The target is the PTS sugar transporter subunit IIB from an Elusimicrobiota bacterium.

Target sequence: MIIFRVDDRLIHGQVVENWLAAFSINHIVVSSRAVVSDDMRKNIMKFSVPDGVLLDFIDPPDLSKFIFDNKKNYLVLFESLEDVFLSVESGVRIERLNLGGIHYAKGRNFSMGRVVFLSEAERNILKKLIDAGIDVYMQSIPQEASVKLRCDI

Starting minibinder: LEEIFKKYGFTEEEAQFLRTLFPGIKRLVEAYEADGTEESLEDAAFFRRAPARNFRALLRRRQ

The predicted pose of the binder on its target:
Amino acid sequence: MIIFRVDDRLIHGQVVENWLAAFSINHIVVSSRAVVSDDMRKNIMKFSVPDGVLLDFIDPPDLSKFIFDNKKNYLVLFESLEDVFLSVESGVRIERLNLGGIHYAKGRNFSMGRVVFLSEAERNILKKLIDAGIDVYMQSIPQEASVKLRCDI
Amino acid sequence: LEEIFKKYGFTEEEAQFLRTLFPGIKRLVEAYEADGTEESLEDAAFFRRAPARNFRALLRRRQ
């Protein structure tokens, strides 16, 4: 089983305490251009993940080359919609995409909920992903009801 | 902290990397505490406890 999630905080309490347990995740793949070149962020994440959970960092264009083991439960974390788009363009097949958190920052003026704020560029990427047939849904934690996104965003 | 690195056989590269880890965590925690939302305060608490726990586990394994 593979869960694809966008979360601009990547590995934090919601992931470790909610998502890993709810889906018995035993392997996390972090796919972020910024993280693959940032040893400090990698180390913080390595020391935040529980024992027994594997952690890999993969540049988004290279994610299509990663071999998923069908006996494992994966959480694939993207830092941004741009990273998702690069992975999809490079050949990653995504049926469903969880929009877990894109927190407010300067330039993210399109609000879609409490934890999803988009720039104009990010909104355009999201439209392209939905138009390509990806089932995009907002859900911060597994106990929360999911909200499907439509092309008219 | 230097005595621990010598006792458990950390290389100088490993020790230097670990010396930078905890200040990085401190800066992250301070940023989330300054943001002040309930989610950010929960994340600050998470980052205070999880890396420290895993570092103590690392030390036990190297004994």
């Amino acid at each position: 089983m593979i869960i694809f999630r966008v979360d601009d905080r990547l590995i934090h309490g919601q992931v470790v305490e909610n998502w890993l347990a709810a889906f018995s995740i035993n392997h996390i793949v972090v796919s972020s251009r910024a993280v693959v070149s940032d040893d400090m962020r990698k180390n913080i994440m390595k020391f935040s993940v529980p024992d027994g959970v594997l952690l890999d960092f993969i540049d988004p264009p290279d994610l299509s080359k990663f071999i998923f083991d069908n006996k494992k439960n994966y959480l694939v974390l993207f830092e941004s919609l741009e990273d998702v788009f690069l992975s999809v363009e490079s050949g990653v097949r995504i049926e469903r995409l969880n929009l877990g958190g894109i927190h407010y920052a300067k330039g993210r003026n399109f609000s879609m909920g409490r934890v999803v704020f988009l720039s104009e560029a990010e909104r355009n990427i999201l439209k392209k992903l939905i138009d390509a047939g990806i089932d995009v849904y907002m859900q911060s934690i597994p106990q929360e009801a999911s909200v499907k996104l439509r092309c008219d965003i | 902290l230097e005595e621990i690195f010598k006792k458990y056989g950390f290389t100088e590269e490993e020790a230097q990397f670990l010396r930078t880890l905890f200040p990085g965590i401190k800066r992250l925690v301070e940023a989330y505490e300054a943001d002040g939302t309930e989610e950010s305060l929960e994340d600050a608490a998470f980052f205070r406890r999880a890396p420290a726990r895993n570092f103590r586990a690392l030390l036990r394994r190297r004994q």

Every structure and binding change here is predicted by a computer model rather than measured.

The first candidate is F46E. The binder's F46, on helix 3, rests against the target's H12, G13, V16 and S48. Grafting F46E onto the starting design greatly loosens its predicted grip. The model finds no convincing way to dock the variant, probably because a charged carboxylate is a poor replacement for a broad, nonpolar ring. The starting sequence remains the working design.

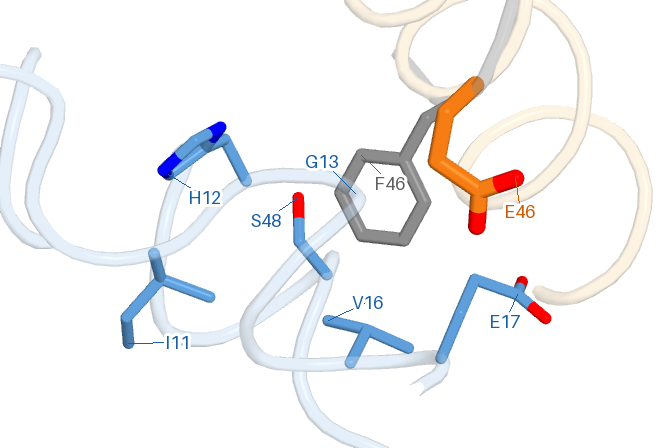
F46E near target H12, G13, V16 and S48, with the old side chain in gray, the new one in orange and target residues in blue. In every panel, a dashed line is a polar contact in that particular model; the text follows the consensus of the predictions, so the two can differ.

Next come E39M, P51I and F55M together, all on helix 3. E39 hydrogen-bonds to target H103, while P51 grazes target F47 and F55 leans on it. Versus the working design, the trio is predicted to bind far worse. No reliable complex emerges. Losing a hydrogen bond or an aromatic contact could be responsible, but the blame cannot be assigned to any one substitution.

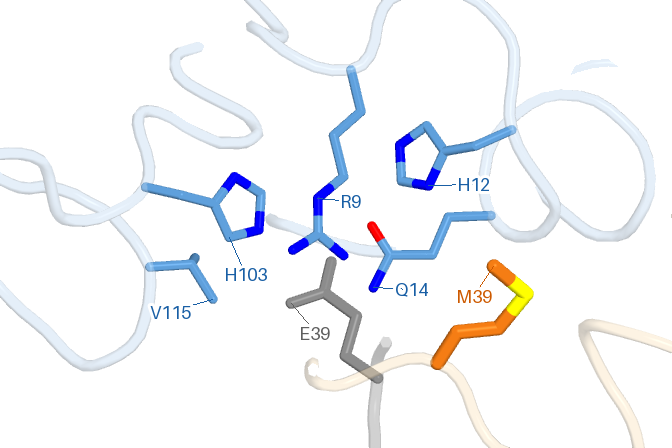
E39M overlaid on the earlier pose, near target R9, H12 and H103.

N54E changes a binder asparagine on helix 3 that lies against target F47 and hydrogen-bonds to its backbone. In the model, N54E severely impairs binding, and the binder's placement becomes uncertain. Asparagine can donate a hydrogen bond to a backbone carbonyl and glutamate ordinarily cannot, which may explain the loss.

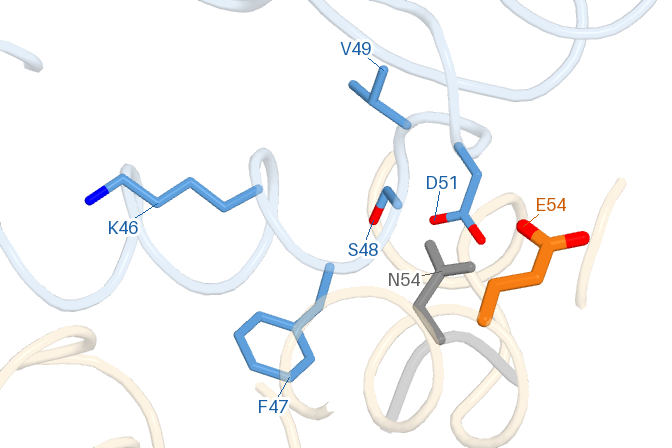
N54E overlaid on the earlier pose, near target F47, V49 and D51.

F46V puts a small, branched side chain in place of the ring that covers target H12, G13, V16 and S48. The prediction is that it leaves the binder holding on much less tightly. No dependable bound arrangement appears, which suggests that being hydrophobic is not enough here and that size and shape matter too.

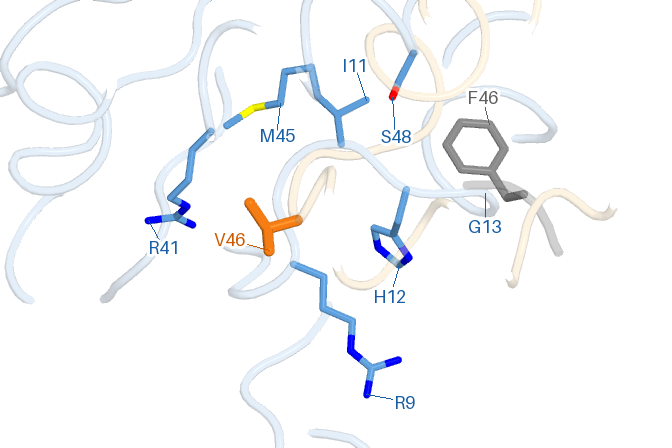
F46V overlaid on the earlier pose, near target H12, G13 and S48.

F47H alters the binder's own F47, on helix 3, which touches target H12 and I44. Adding it to the working design sharply weakens the computed grip. The model cannot settle on a complex. Histidine keeps a ring, but it may be too small and polar to sit well beside the target's isoleucine.

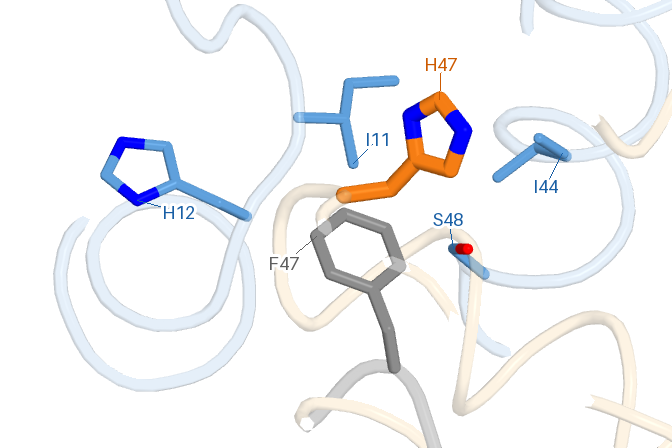
Binder F47H overlaid on the earlier pose, near target H12 and I44.

F47E replaces the same ring, next to target H12 and I44, with an acid. Compared with the working design, this candidate is expected to bind far worse. It too lacks a trustworthy docked structure. Both polar replacements point to a preference for a large nonpolar side chain, and the working design is still the starting sequence.

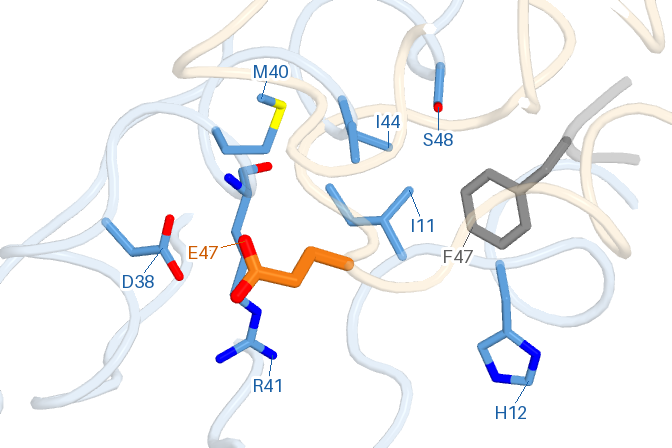
Binder F47E overlaid on the earlier pose, near target H12, R41 and I44.

On helix 2, L28R replaces a leucine that only brushes target I44. L28R is predicted to improve binding greatly, and it joins the working design. The arginine makes fuller contact with I44, and binder T20 now meets target M40. The longer side chain may supply packing that leucine could not reach. Its charge sits near the target's equally positive R41, so the contacts offer no electrostatic explanation for the gain.

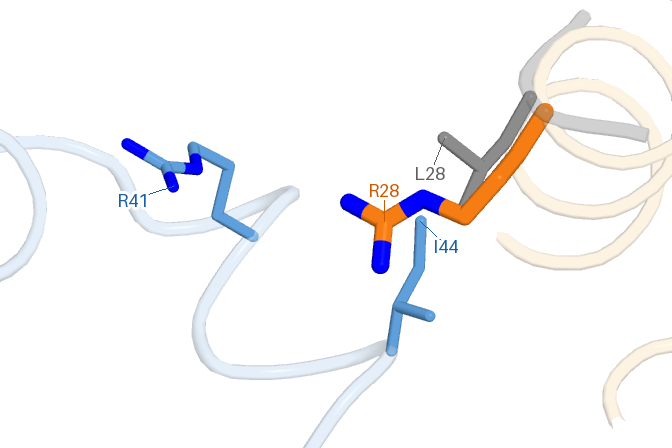
L28R beside target R41 and I44.

P51S swaps out a proline in helix 3 that, in the working design, lies against target F47. By the model's estimate, it leaves the binder gripping more tightly, so it is carried forward. Serine keeps the contact with target F47, binder F46 gains one with target E17, and binder T20 loses its hold on target M40. Proline lacks the backbone NH that helices use for hydrogen bonding, so removing it may let this helix settle more comfortably.

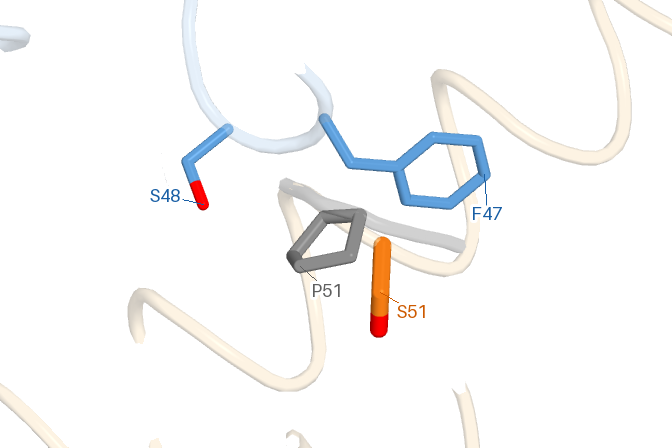
P51S beside target F47 and S48.

F46L tries leucine where the binder's ring now spans target H12, G13, V16, E17 and S48. Grafted onto the working design, it loosens the predicted grip by a wide margin. Leucine reaches only G13 and E17. Even a fairly large aliphatic side chain seems unable to cover the surface that the flat ring does.

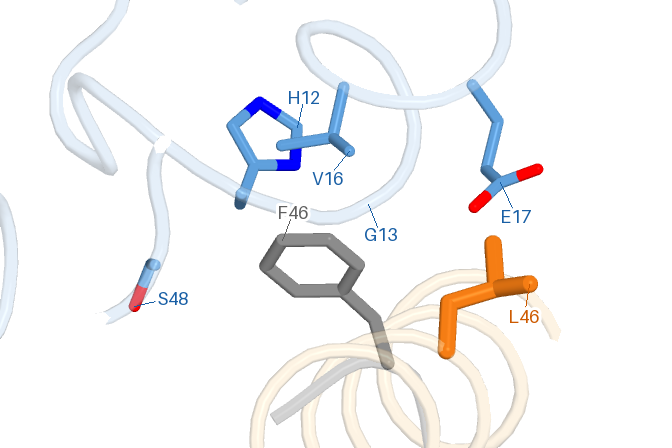
F46L among target H12, G13, V16, E17 and S48.

The next candidate combines F17H, I25W and D43N. On helix 2, F17 touches target N43 and I25 touches target I44. On helix 3, D43 forms a salt bridge with target R9 and hydrogen-bonds to H12 and the backbone of G13. Against the working design, the combination is computed to bind far worse. It yields no credible complex. Neutralizing D43 or crowding position 25 could each be costly, but this candidate cannot separate the effects.

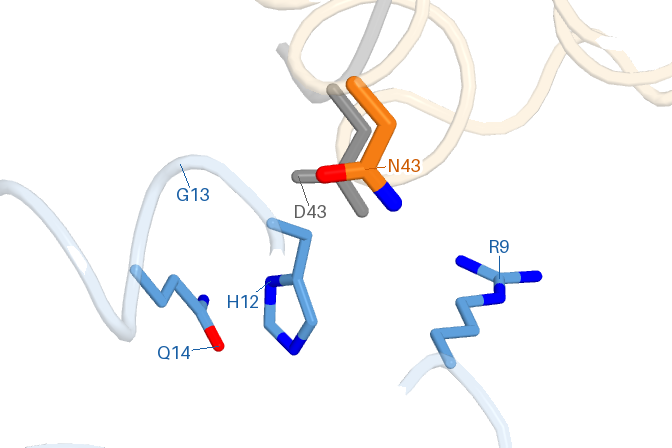
D43N, one of the combined substitutions, near target R9, H12, G13 and Q14.

A50I enlarges a small helix 3 residue that sits against target S48. A50I is expected to impair binding. The isoleucine touches target F47 as well as S48, and binder I25 also reaches target F47. However, binder F47 loses target I44, and binder S51 loses target F47. The added bulk seems to win contacts at its neighbors' expense.

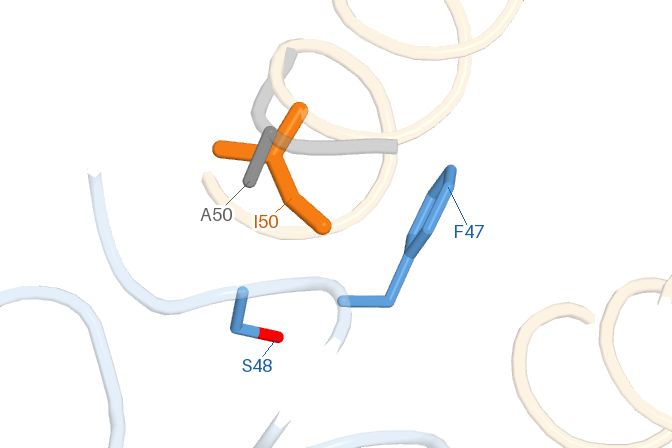
A50I beside target F47 and S48.

L21V shortens a helix 2 leucine that contacts target N43, I44 and F47. In the prediction, it leaves the binder holding about as tightly as before, and it is not adopted. Valine keeps N43 and F47 but gives up I44. Binder R28 and F47 also lose target I44, and F46 loses target S48, while binder F17 picks up target F47 and E39 picks up target R9. These shifts may roughly cancel.

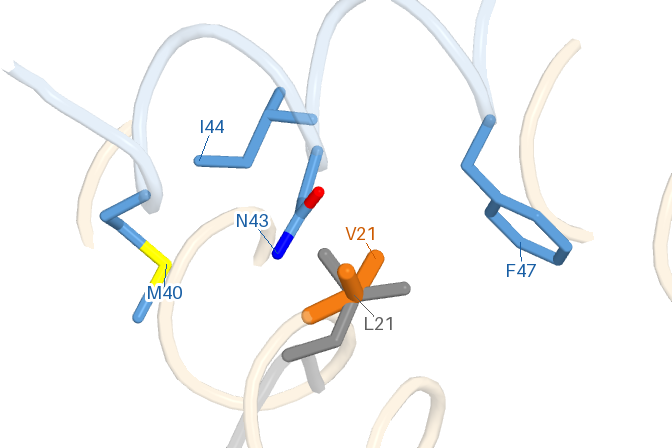
L21V among target M40, N43, I44 and F47.

E39Y puts an aromatic ring in place of the binder glutamate that touches and hydrogen-bonds to target H103. Building it into the working design drastically weakens the modelled grip. The binder has no well-defined place on the target. As with the earlier candidate containing E39M, the loss may reflect removing an acid close to target H103 and the positive R9.

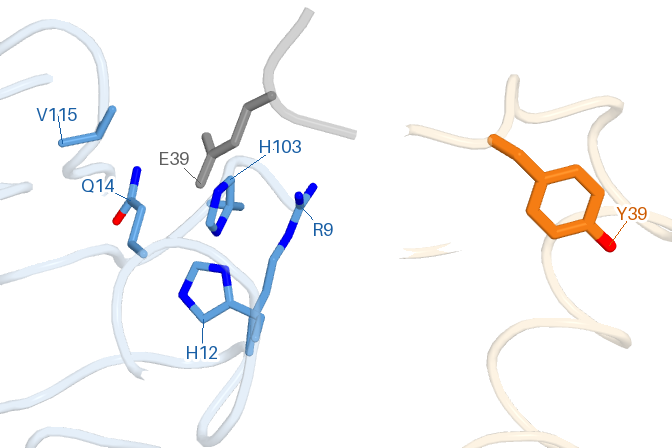
E39Y overlaid on the earlier pose, near target R9, H12 and H103.

F17W enlarges the helix 2 ring that rests on target N43. Versus the working design, it is predicted to bind about equally well, so F17 stays. Tryptophan keeps N43 and adds target F47, while binder I25 reaches target F47 and E39 reaches target R9. There appears to be room for a bigger ring, although the extra contacts bring no clear benefit.

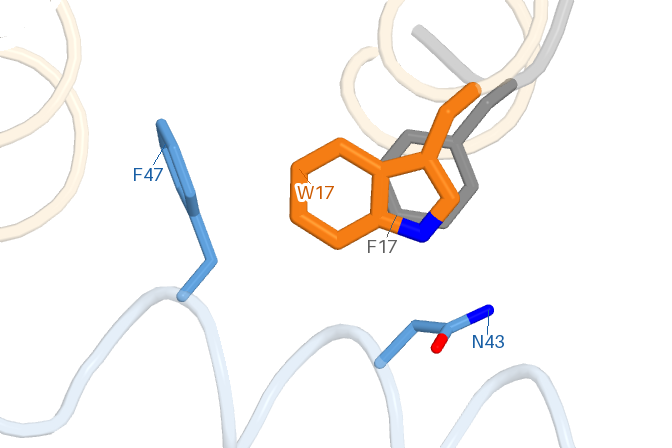
F17W beside target N43 and F47.

Y32R replaces a helix 2 tyrosine that lies along target R9. According to the model, Y32R impairs binding. The new arginine still touches R9, but it brings positive charges together, and binder D43 loses its hydrogen bond to the backbone of target G13. Repulsion may disturb this polar cluster, even though a similar pairing is tolerated at binder position 28.

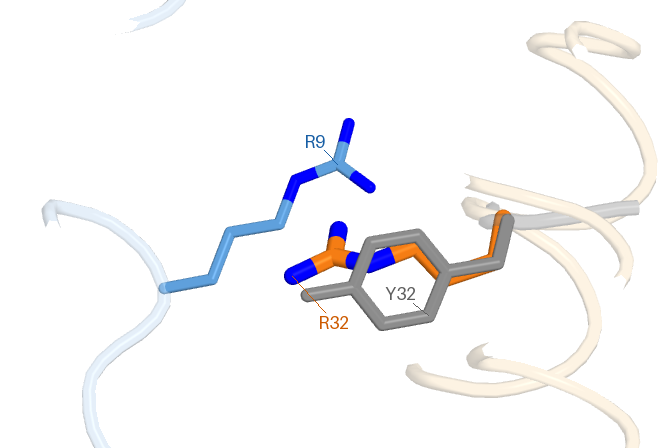
Y32R beside target R9.

F46G removes the binder side chain that covers target H12, G13, V16, E17 and S48. It is predicted to leave the binder attached far less tightly, and no convincing complex forms. Glycine likely leaves the patch bare and may also destabilize helix 3.

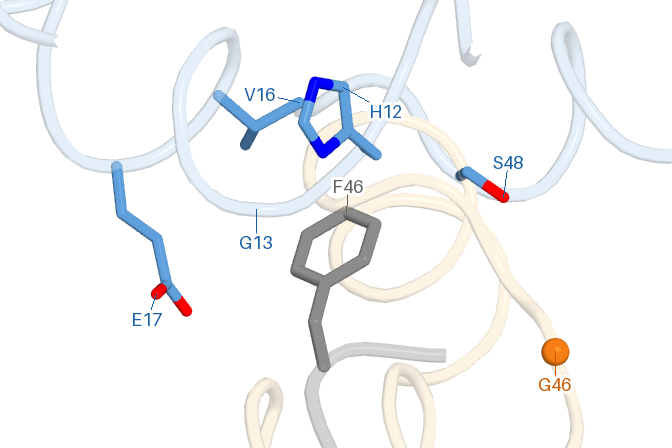
F46G overlaid on the earlier pose, near target H12, G13, V16, E17 and S48.

D43N now appears alone, changing the binder aspartate that pairs with target R9 and hydrogen-bonds to H12 and the G13 backbone. Grafting it onto the working design greatly loosens the predicted grip. Asparagine retains the H12 interactions but loses the salt bridge and the backbone bond, and binder F46 slips off target E17. Binder E39 forms its own salt bridge with R9, evidently without making up the difference. Because the old and new side chains are so similar in shape, the charge is probably what matters.

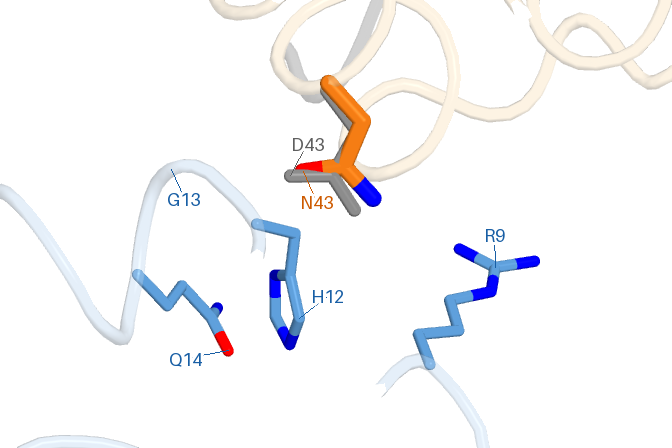
D43N alone, near target R9, H12, G13 and Q14.

L18Y, G24A and A57I arrive together. In the working design, L18 on helix 2 and A57 on helix 3 have no consistent target contact, and G24 on helix 2 only skims target M40 and I44. Versus the working design, this candidate is predicted to bind better, and all three substitutions are kept. A24 rests on target M40, Y18 grazes target F47, and I57 grazes target D51. Binder E39 gains a salt bridge with target R9, while binder F47 loses target I44. Alanine may steady the helix as well as add contact, but no substitution can be credited alone.

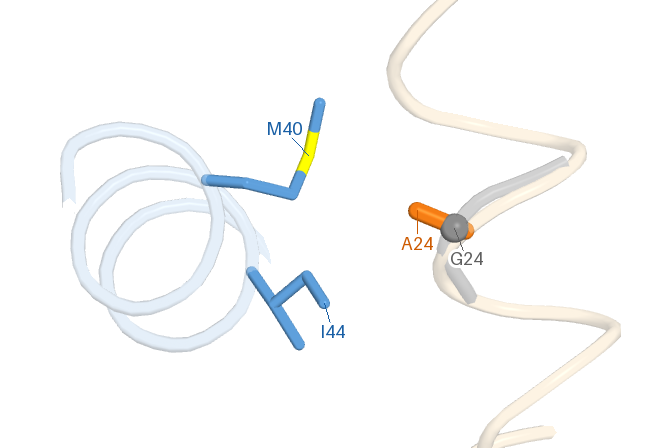
G24A beside target M40 and I44.

The best design overall carries L18Y, G24A, L28R, P51S and A57I, and is predicted to bind far better than the start, with a confidently modelled interface.

Its sequence: LEEIFKKYGFTEEEAQFYRTLFPAIKRRVEAYEADGTEESLEDAAFFRRASARNFRILLRRRQ

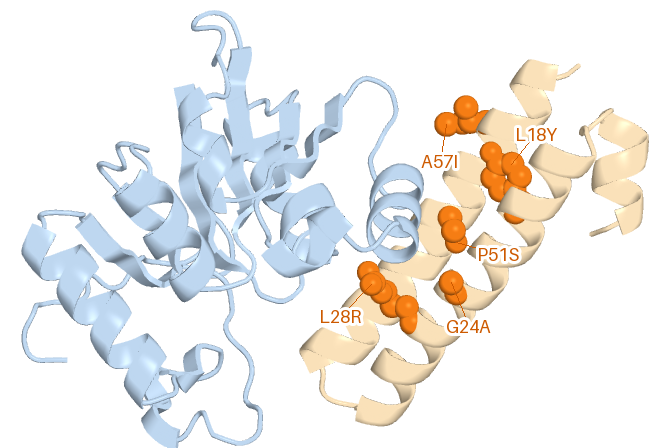
The whole final complex, with the target in pale blue, the binder in pale orange and side chains that differ from the start as orange spheres.

For this target, the predictions favor a binder whose helix 3 combines acids with aromatic rings. D43 engages target R9, H12 and G13, and E39 engages R9 and H103. Phenylalanine at binder position 46 outperforms every replacement tried, phenylalanine at 47 beats both polar alternatives, and N54 supplies an amide for the backbone around target F47.

Around that core, the predictions favor arginine at binder position 28 against target I44, serine over proline at 51, a small residue at 50, and Y18, A24 and I57 as a set. Positions 17 and 21 tolerate the conservative changes tried. The things to avoid are shrinking F46, making binder F47 polar, removing the acids at 39 or 43, placing an acid at 54, and setting a positive charge at 32 beside the target's R9.